The surface covered by this 73-residue minibinder lies on a DUF4123 domain-containing protein from Xenorhabdus cabanillasii. It comprises an exposed strand edge, the loop leading into it, and neighboring helices rich in aromatic and aliphatic side chains. All structures and binding effects here are computed and await experimental confirmation.

Target: MSQEKLYAIIDGAAEPDLFLMLERYDPPSACLYGEPLQPELVKIAPYLVQVDEKVKIWLECRKTPWGIFVHSAADMKTVRQHLRKYLQVLLPQQEKPVFFVFTIHVISGIFSEY

Starting binder: SPHLLILFSGPVDWAKAVLSEIAKGFKKENREEMDRLLKEYEEELKKAKSFDEKIEVRRKYGKKFMKVIMRAQ

Here is the predicted structure of the unmutated complex.
């Protein structure tokens, strides 16, 4: 039985210290946006980050609405591929944050697949 | 079994906002169940002291939220 892993989806637009953390701890991580990624999007994109001990401590100190956790036995590549399906339905919206809409689509979409 | 379980992080208000938006179309019984679960979630999360304890609370209630959403759709 595969061991469950904890990931965090961290909204770069909501957490300005994200890249400092990634540079300092270099945890397993992947941008959820696809290639090519425009330079202006790199720092405000959502990132999938594996929660190891250093990331855990860093997250405990956050007071921003940085994102959500994902619990899964799947590896990062698989989790990223699954989550990317829900990015395709995002349109430029001025009323609500993109990450809020993404989160709603992820939760709603997971159940429609079953 | 589900491939992904979503756990809400940070302030309970974020979970309330997301789940309330999803629940707008639910029948009364399911909307009331979601409201009850959110209250329980907040109370249990306050009792949890460590990161690991909070993650277990988030996992427990993530499963309960999923069941209500699945039933209501």
């Amino acid at each position: 039985m595969s061991q469950e892993k904890l990931y965090a989806i961290i909204d770069g637009a909501a957490e300005p210290d994200l890249f400092l953390m990634l540079e300092r701890y270099d945890p397993p991580s992947a941008c959820l946006y696809g290639e090519p990624l425009q330079p202006e999007l790199v720092k405000i994109a959502p990132y999938l980050v594996q929660v190891d001990e250093k990331v855990k401590i860093w997250l405990e100190c956050r007071k921003t609405p940085w994102g959500i956790f994902v619990h899964s036995a799947a590896d990062m590549k698989t989790v990223r591929q699954h989550l990317r399906k829900y990015l395709q339905v995002l349109l430029p919206q001025q009323e609500k944050p993109v990450f809020f809409v993404f989160t709603i689509h992820v939760i709603s979409g997971i159940f429609s697949e079953y | 079994s589900p491939h992904l379980l979503i756990l809400f992080s940070g302030p309970v208000d974020w979970a309330k906002a997301v789940l309330s938006e999803i629940a707008k179309g639910f029948k009364k019984e399911n909307r009331e169940e979601m409201d009850r679960l959110l209250k329980e979630y907040e109370e249990e999360l306050k009792k949890a002291k460590s990161f690991d304890e909070k993650i277990e609370v988030r996992r427990k209630y993530g499963k309960k939220f999923m069941k209500v959403i699945m039933r209501a759709q």

The binder pairs a strand with the target's Phe69 and His71 and lays its first and third helices on either side. Each round makes one substitution in the parent sequence, the best binder so far.

The first round, Asp52→Ala, changes a third-helix residue that forms a salt bridge with the target's Lys56. Taken on its own, it appears to disfavor binding strongly. The variant has no reliable modelled placement, suggesting that the charge pair helps anchor this helix. The parent stands.

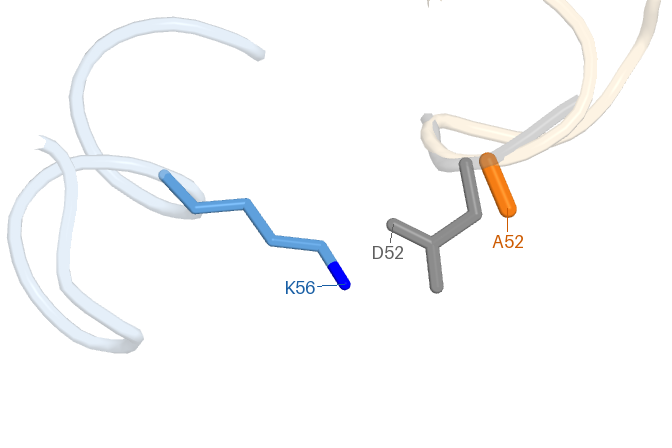
Asp52→Ala near target Lys56, with the variant laid onto the parent's pose, the old side chain gray, the new one orange and target residues blue. These views use one predicted model apiece and draw its polar contacts as dashes; the description keeps to bonds found in a majority of the models.

Gln73→Glu alters the binder's C-terminus, which only grazes the target's Ser108 and Phe111. With it, the binder likely ranks far below the parent sequence. No dependable pose emerges. The added charge may be unwelcome, but such faint contacts do not explain the result, and Gln73 stays.

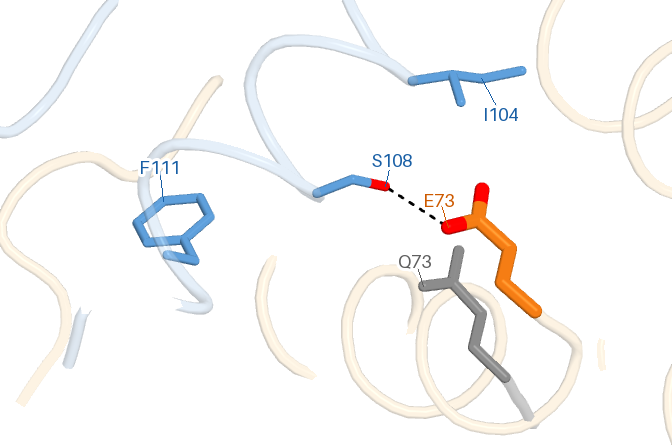
Gln73→Glu with target Ile104, Ser108 and Phe111.

Ile22→Thr concerns a first-helix side chain resting against the target's Ile104 and Ile107. The variant shows a large predicted loss of affinity and cannot be placed with confidence. Threonine is smaller and polar, probably a poor match for two isoleucines, and is not kept.

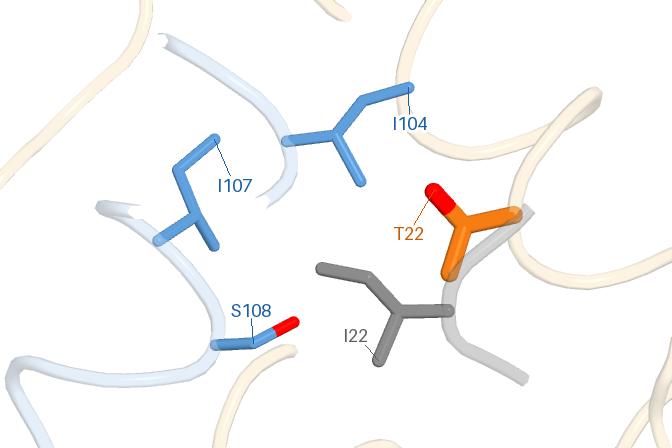
Ile22→Thr with target Ile104, Ile107 and Ser108.

Ser9→Gly falls in the loop after the binder's strand, where serine touches the target's Trp66 and Phe69 and hydrogen-bonds to the backbone of Gly67. The modelled binder now holds the target much more firmly. Glycine bonds to Gly67 backbone to backbone, while the binder's Pro11 gains the target's Thr64 and Pro65, and its Trp14 also reaches Pro65. Losing the side chain seems to let the two loops settle together. This becomes the parent sequence.

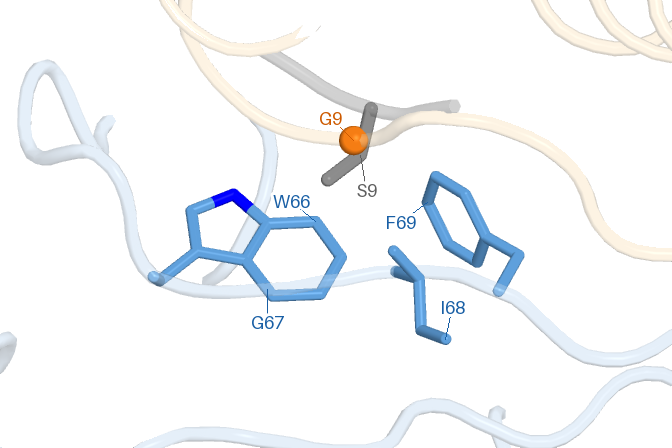
Ser9→Gly with target Trp66, Gly67, Ile68 and Phe69.

The next round, Pro11→Ser, changes the loop residue now lying against the target's Thr64 and Pro65. The substitution is predicted to reduce affinity sharply. Serine makes no lasting contact, and presumably supplies neither the ring's nonpolar surface nor its rigidity. Proline remains.

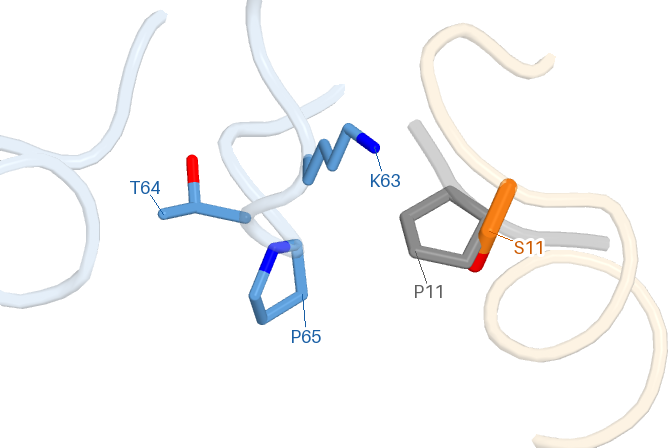
Pro11→Ser with target Lys63, Thr64 and Pro65.

Gly9→Val returns to the position whose backbone bonds to the target's Gly67. By itself, it appears to weigh heavily against binding. No trustworthy pose results, plausibly because a branched side chain obstructs the close approach of the backbones. Glycine is retained.

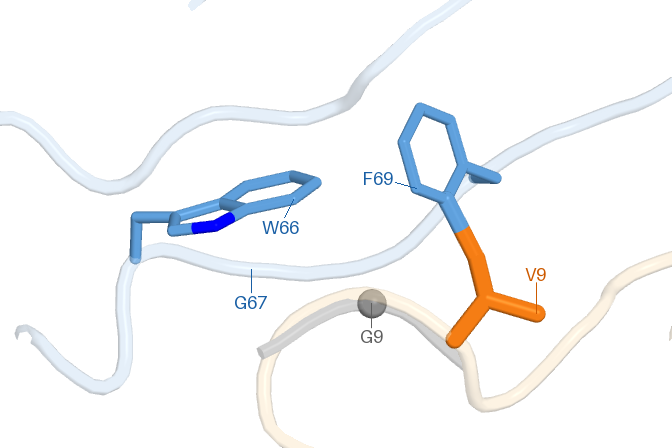
Gly9→Val with target Trp66, Gly67 and Phe69.

Leu7→Met lies in the binder's strand, where leucine meets the target's Phe69 through both its side chain and a backbone hydrogen bond. The variant likely ranks above the parent sequence. Methionine preserves both interactions and adds the target's His71, perhaps because an unbranched, flexible chain reaches farther along the strand. The binder's Trp14 also gains a hydrogen bond to the backbone of target Gly67, although its Ala17 leaves target Phe100. Met7 is carried forward.

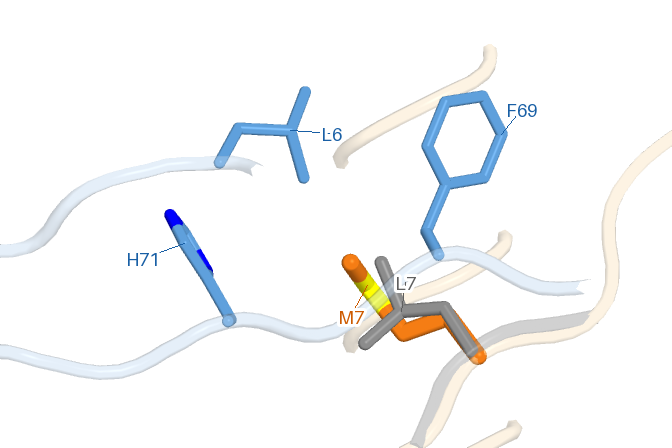
Leu7→Met with target Leu6, Phe69 and His71.

Val18→Leu changes a first-helix residue seated on the target's Phe100 and Thr103. A loss of affinity is predicted. Leucine keeps both partners, but the binder's Ile6 gives up the target's Val70, Val106 and Ile107 while gaining Phe111. The extra bulk may disturb the neighboring strand, and valine stays.

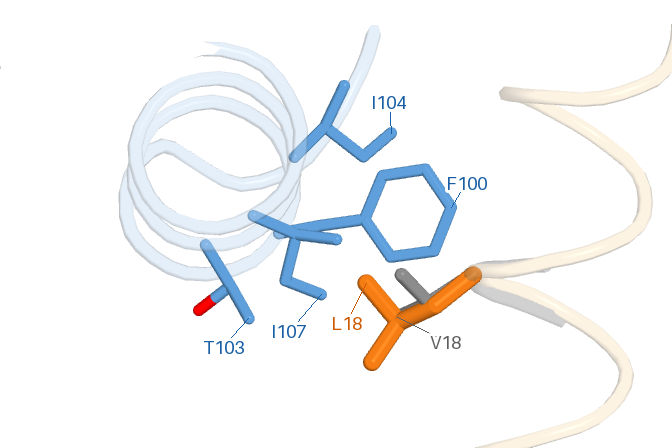
Val18→Leu with target Phe100, Thr103, Ile104 and Ile107.

Gly10→Asn affects a loop residue that only brushes the target's Thr64 and Trp66. In the model, the binder holds the target less firmly. Asparagine adds only glancing contacts, while the binder's Pro11 loses target Thr64 and its Trp14 loses target Gly67. The loop probably depends on glycine's conformational freedom, and the parent is unchanged.

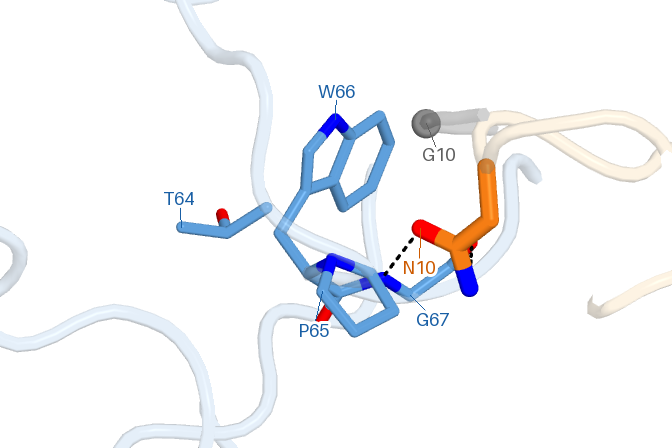
Gly10→Asn with target Thr64, Pro65, Trp66 and Gly67.

Trp14→Tyr replaces a first-helix ring that contacts the target's Pro65, Gly67, Phe99, Phe100 and Thr103 and hydrogen-bonds to the Gly67 backbone. The substitution is predicted to be roughly neutral for affinity. Tyrosine retains the proline and both phenylalanines and hydrogen-bonds to Thr103 instead, so either polar aromatic seems to fit. Tryptophan stays in the parent.

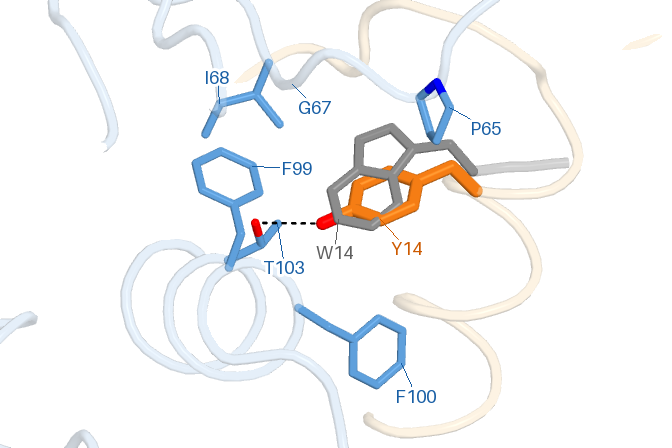
Trp14→Tyr with target Pro65, Gly67, Ile68, Phe99, Phe100 and Thr103.

Gly9→Asn again alters the binder's backbone link to the target's Gly67. Taken alone, it appears to disfavor binding markedly. Asparagine touches the target's Trp66 and Phe69, as serine did, but the Gly67 bond disappears, as do the contacts of binder Pro11 and Trp14 with target Pro65. A side chain here seems to prop the loops apart, so glycine remains.

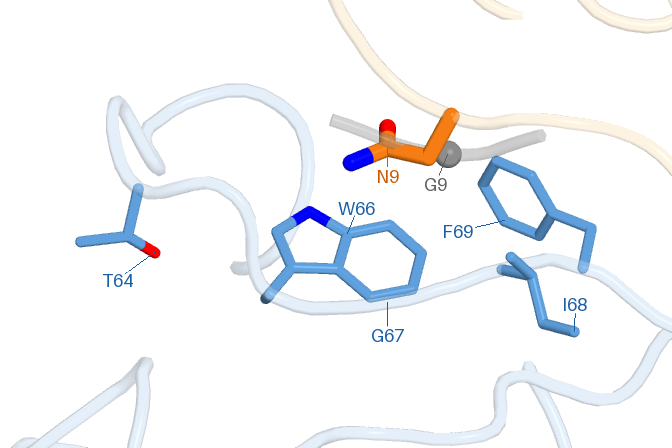
Gly9→Asn with target Thr64, Trp66, Gly67, Ile68 and Phe69.

Arg59→Tyr changes a third-helix residue that hydrogen-bonds to the target's His71. With it, the binder likely ranks above the parent sequence. Tyrosine lies against the histidine, and ring-to-ring contact may serve better than a bond from a flexible arginine. The binder's Phe51 also moves from the target's Leu6, Lys56 and Phe69 to Ile57 and Cys61, so a shift of the helix may contribute. Tyr59 joins the parent.

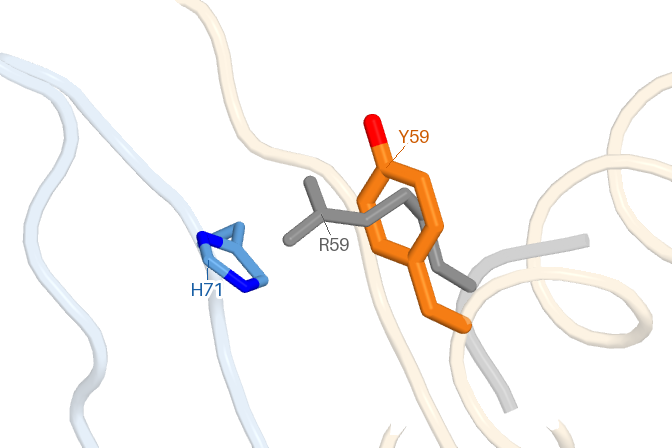
Arg59→Tyr with target His71.

Glu21→Trp involves a first-helix residue that forms a salt bridge with the target's Lys96 and touches Phe100 and Ile104. The prediction is a loss of affinity. Tryptophan contacts all three but cannot pair with the lysine's charge, which the added surface apparently fails to repay. Glutamate is kept.

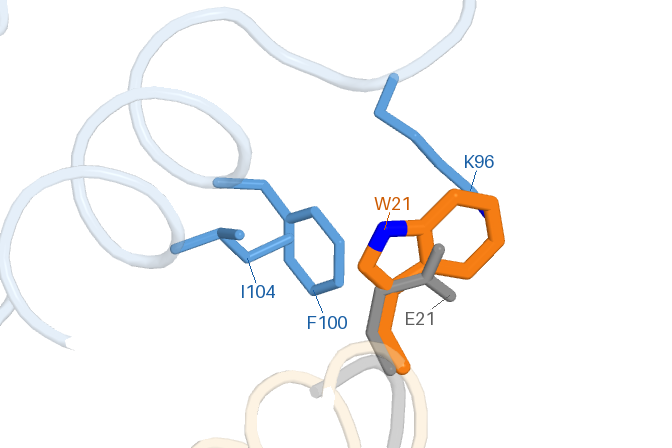
Glu21→Trp with target Lys96, Phe100 and Ile104.

Leu4→Arg sits just before the binder's strand, where leucine contacts the target's Val70 and Ile110. The modelled binder holds the target about as firmly as before. Arginine forms a salt bridge with the target's Glu4 and a backbone bond with His71, while the binder's His3 takes over target Val70 and adds Val79. The rearranged terminus appears to trade evenly, and the parent stands.

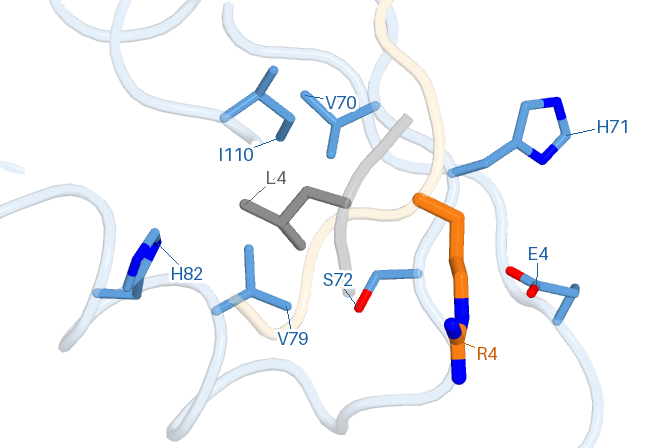
Leu4→Arg with target Glu4, Val70, His71, Ser72, Val79, His82 and Ile110.

Ile22→Pro revisits the helical position facing the target's Ile104 and Ile107. The substitution is expected to reduce affinity greatly. Proline loses both and merely skims the target's Ser108. Like threonine, it probably lacks the necessary nonpolar reach, and it may also distort the helix. Isoleucine stays.

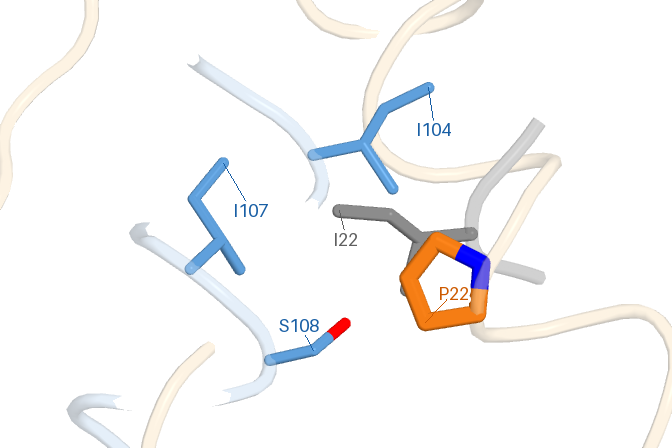
Ile22→Pro with target Ile104, Ile107 and Ser108.

Ser1→Leu changes the binder's N-terminus, which lightly touches the target's His82, Lys85 and Glu113. On its own, it appears to disfavor binding strongly. Leucine settles against His82 and Glu113, while the binder's Phe8 loses target Ile68 and its Phe51 shifts. These polar surroundings may suit leucine poorly, though the contacts leave the size of the effect unexplained. Serine remains.

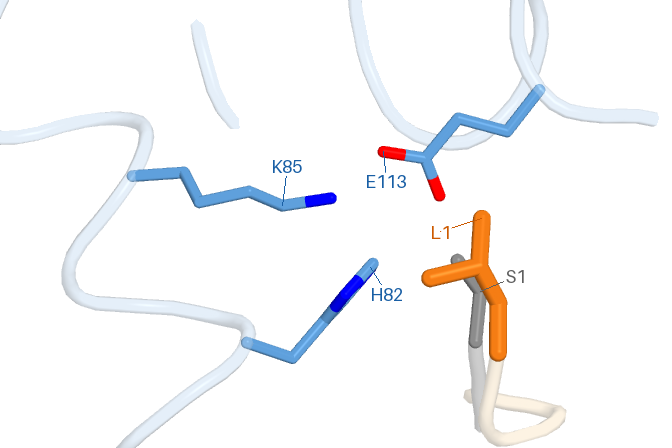
Ser1→Leu with target His82, Lys85 and Glu113.

The best design overall carries Leu7→Met/Ser9→Gly/Arg59→Tyr. It is predicted to bind far better than the starting binder, with a confidently modelled interface.

Final binder: SPHLLIMFGGPVDWAKAVLSEIAKGFKKENREEMDRLLKEYEEELKKAKSFDEKIEVRYKYGKKFMKVIMRAQ

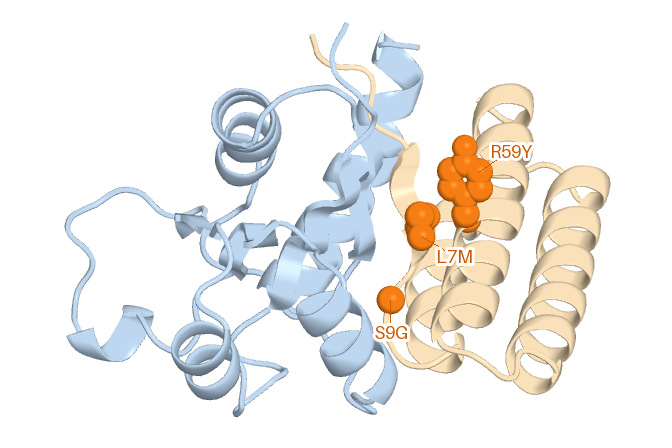
The final complex, with the target pale blue, the binder pale orange and the side chains that differ from the start as orange spheres.

The predictions favor a binder whose backbone pairs with the target's Gly67, Phe69 and His71, with flexible methionine at binder position 7 and glycine at 9 and 10, followed by Pro11 against the target's loop. The first helix should offer the target's hydrophobic patch tryptophan or tyrosine at 14, compact valine at 18 and isoleucine at 22. Tyrosine at 59 suits the target's His71, and the binder's acidic Glu21 and Asp52 suit the target's Lys96 and Lys56. Position 4 accepts leucine or arginine.

The same predictions argue against side chains at binder positions 9 and 10, serine at 11, added bulk at 18, threonine or proline at 22, and giving up either salt bridge to lysine. They also disfavor leucine at the N-terminus and glutamate at the C-terminus, although both ends only graze the target.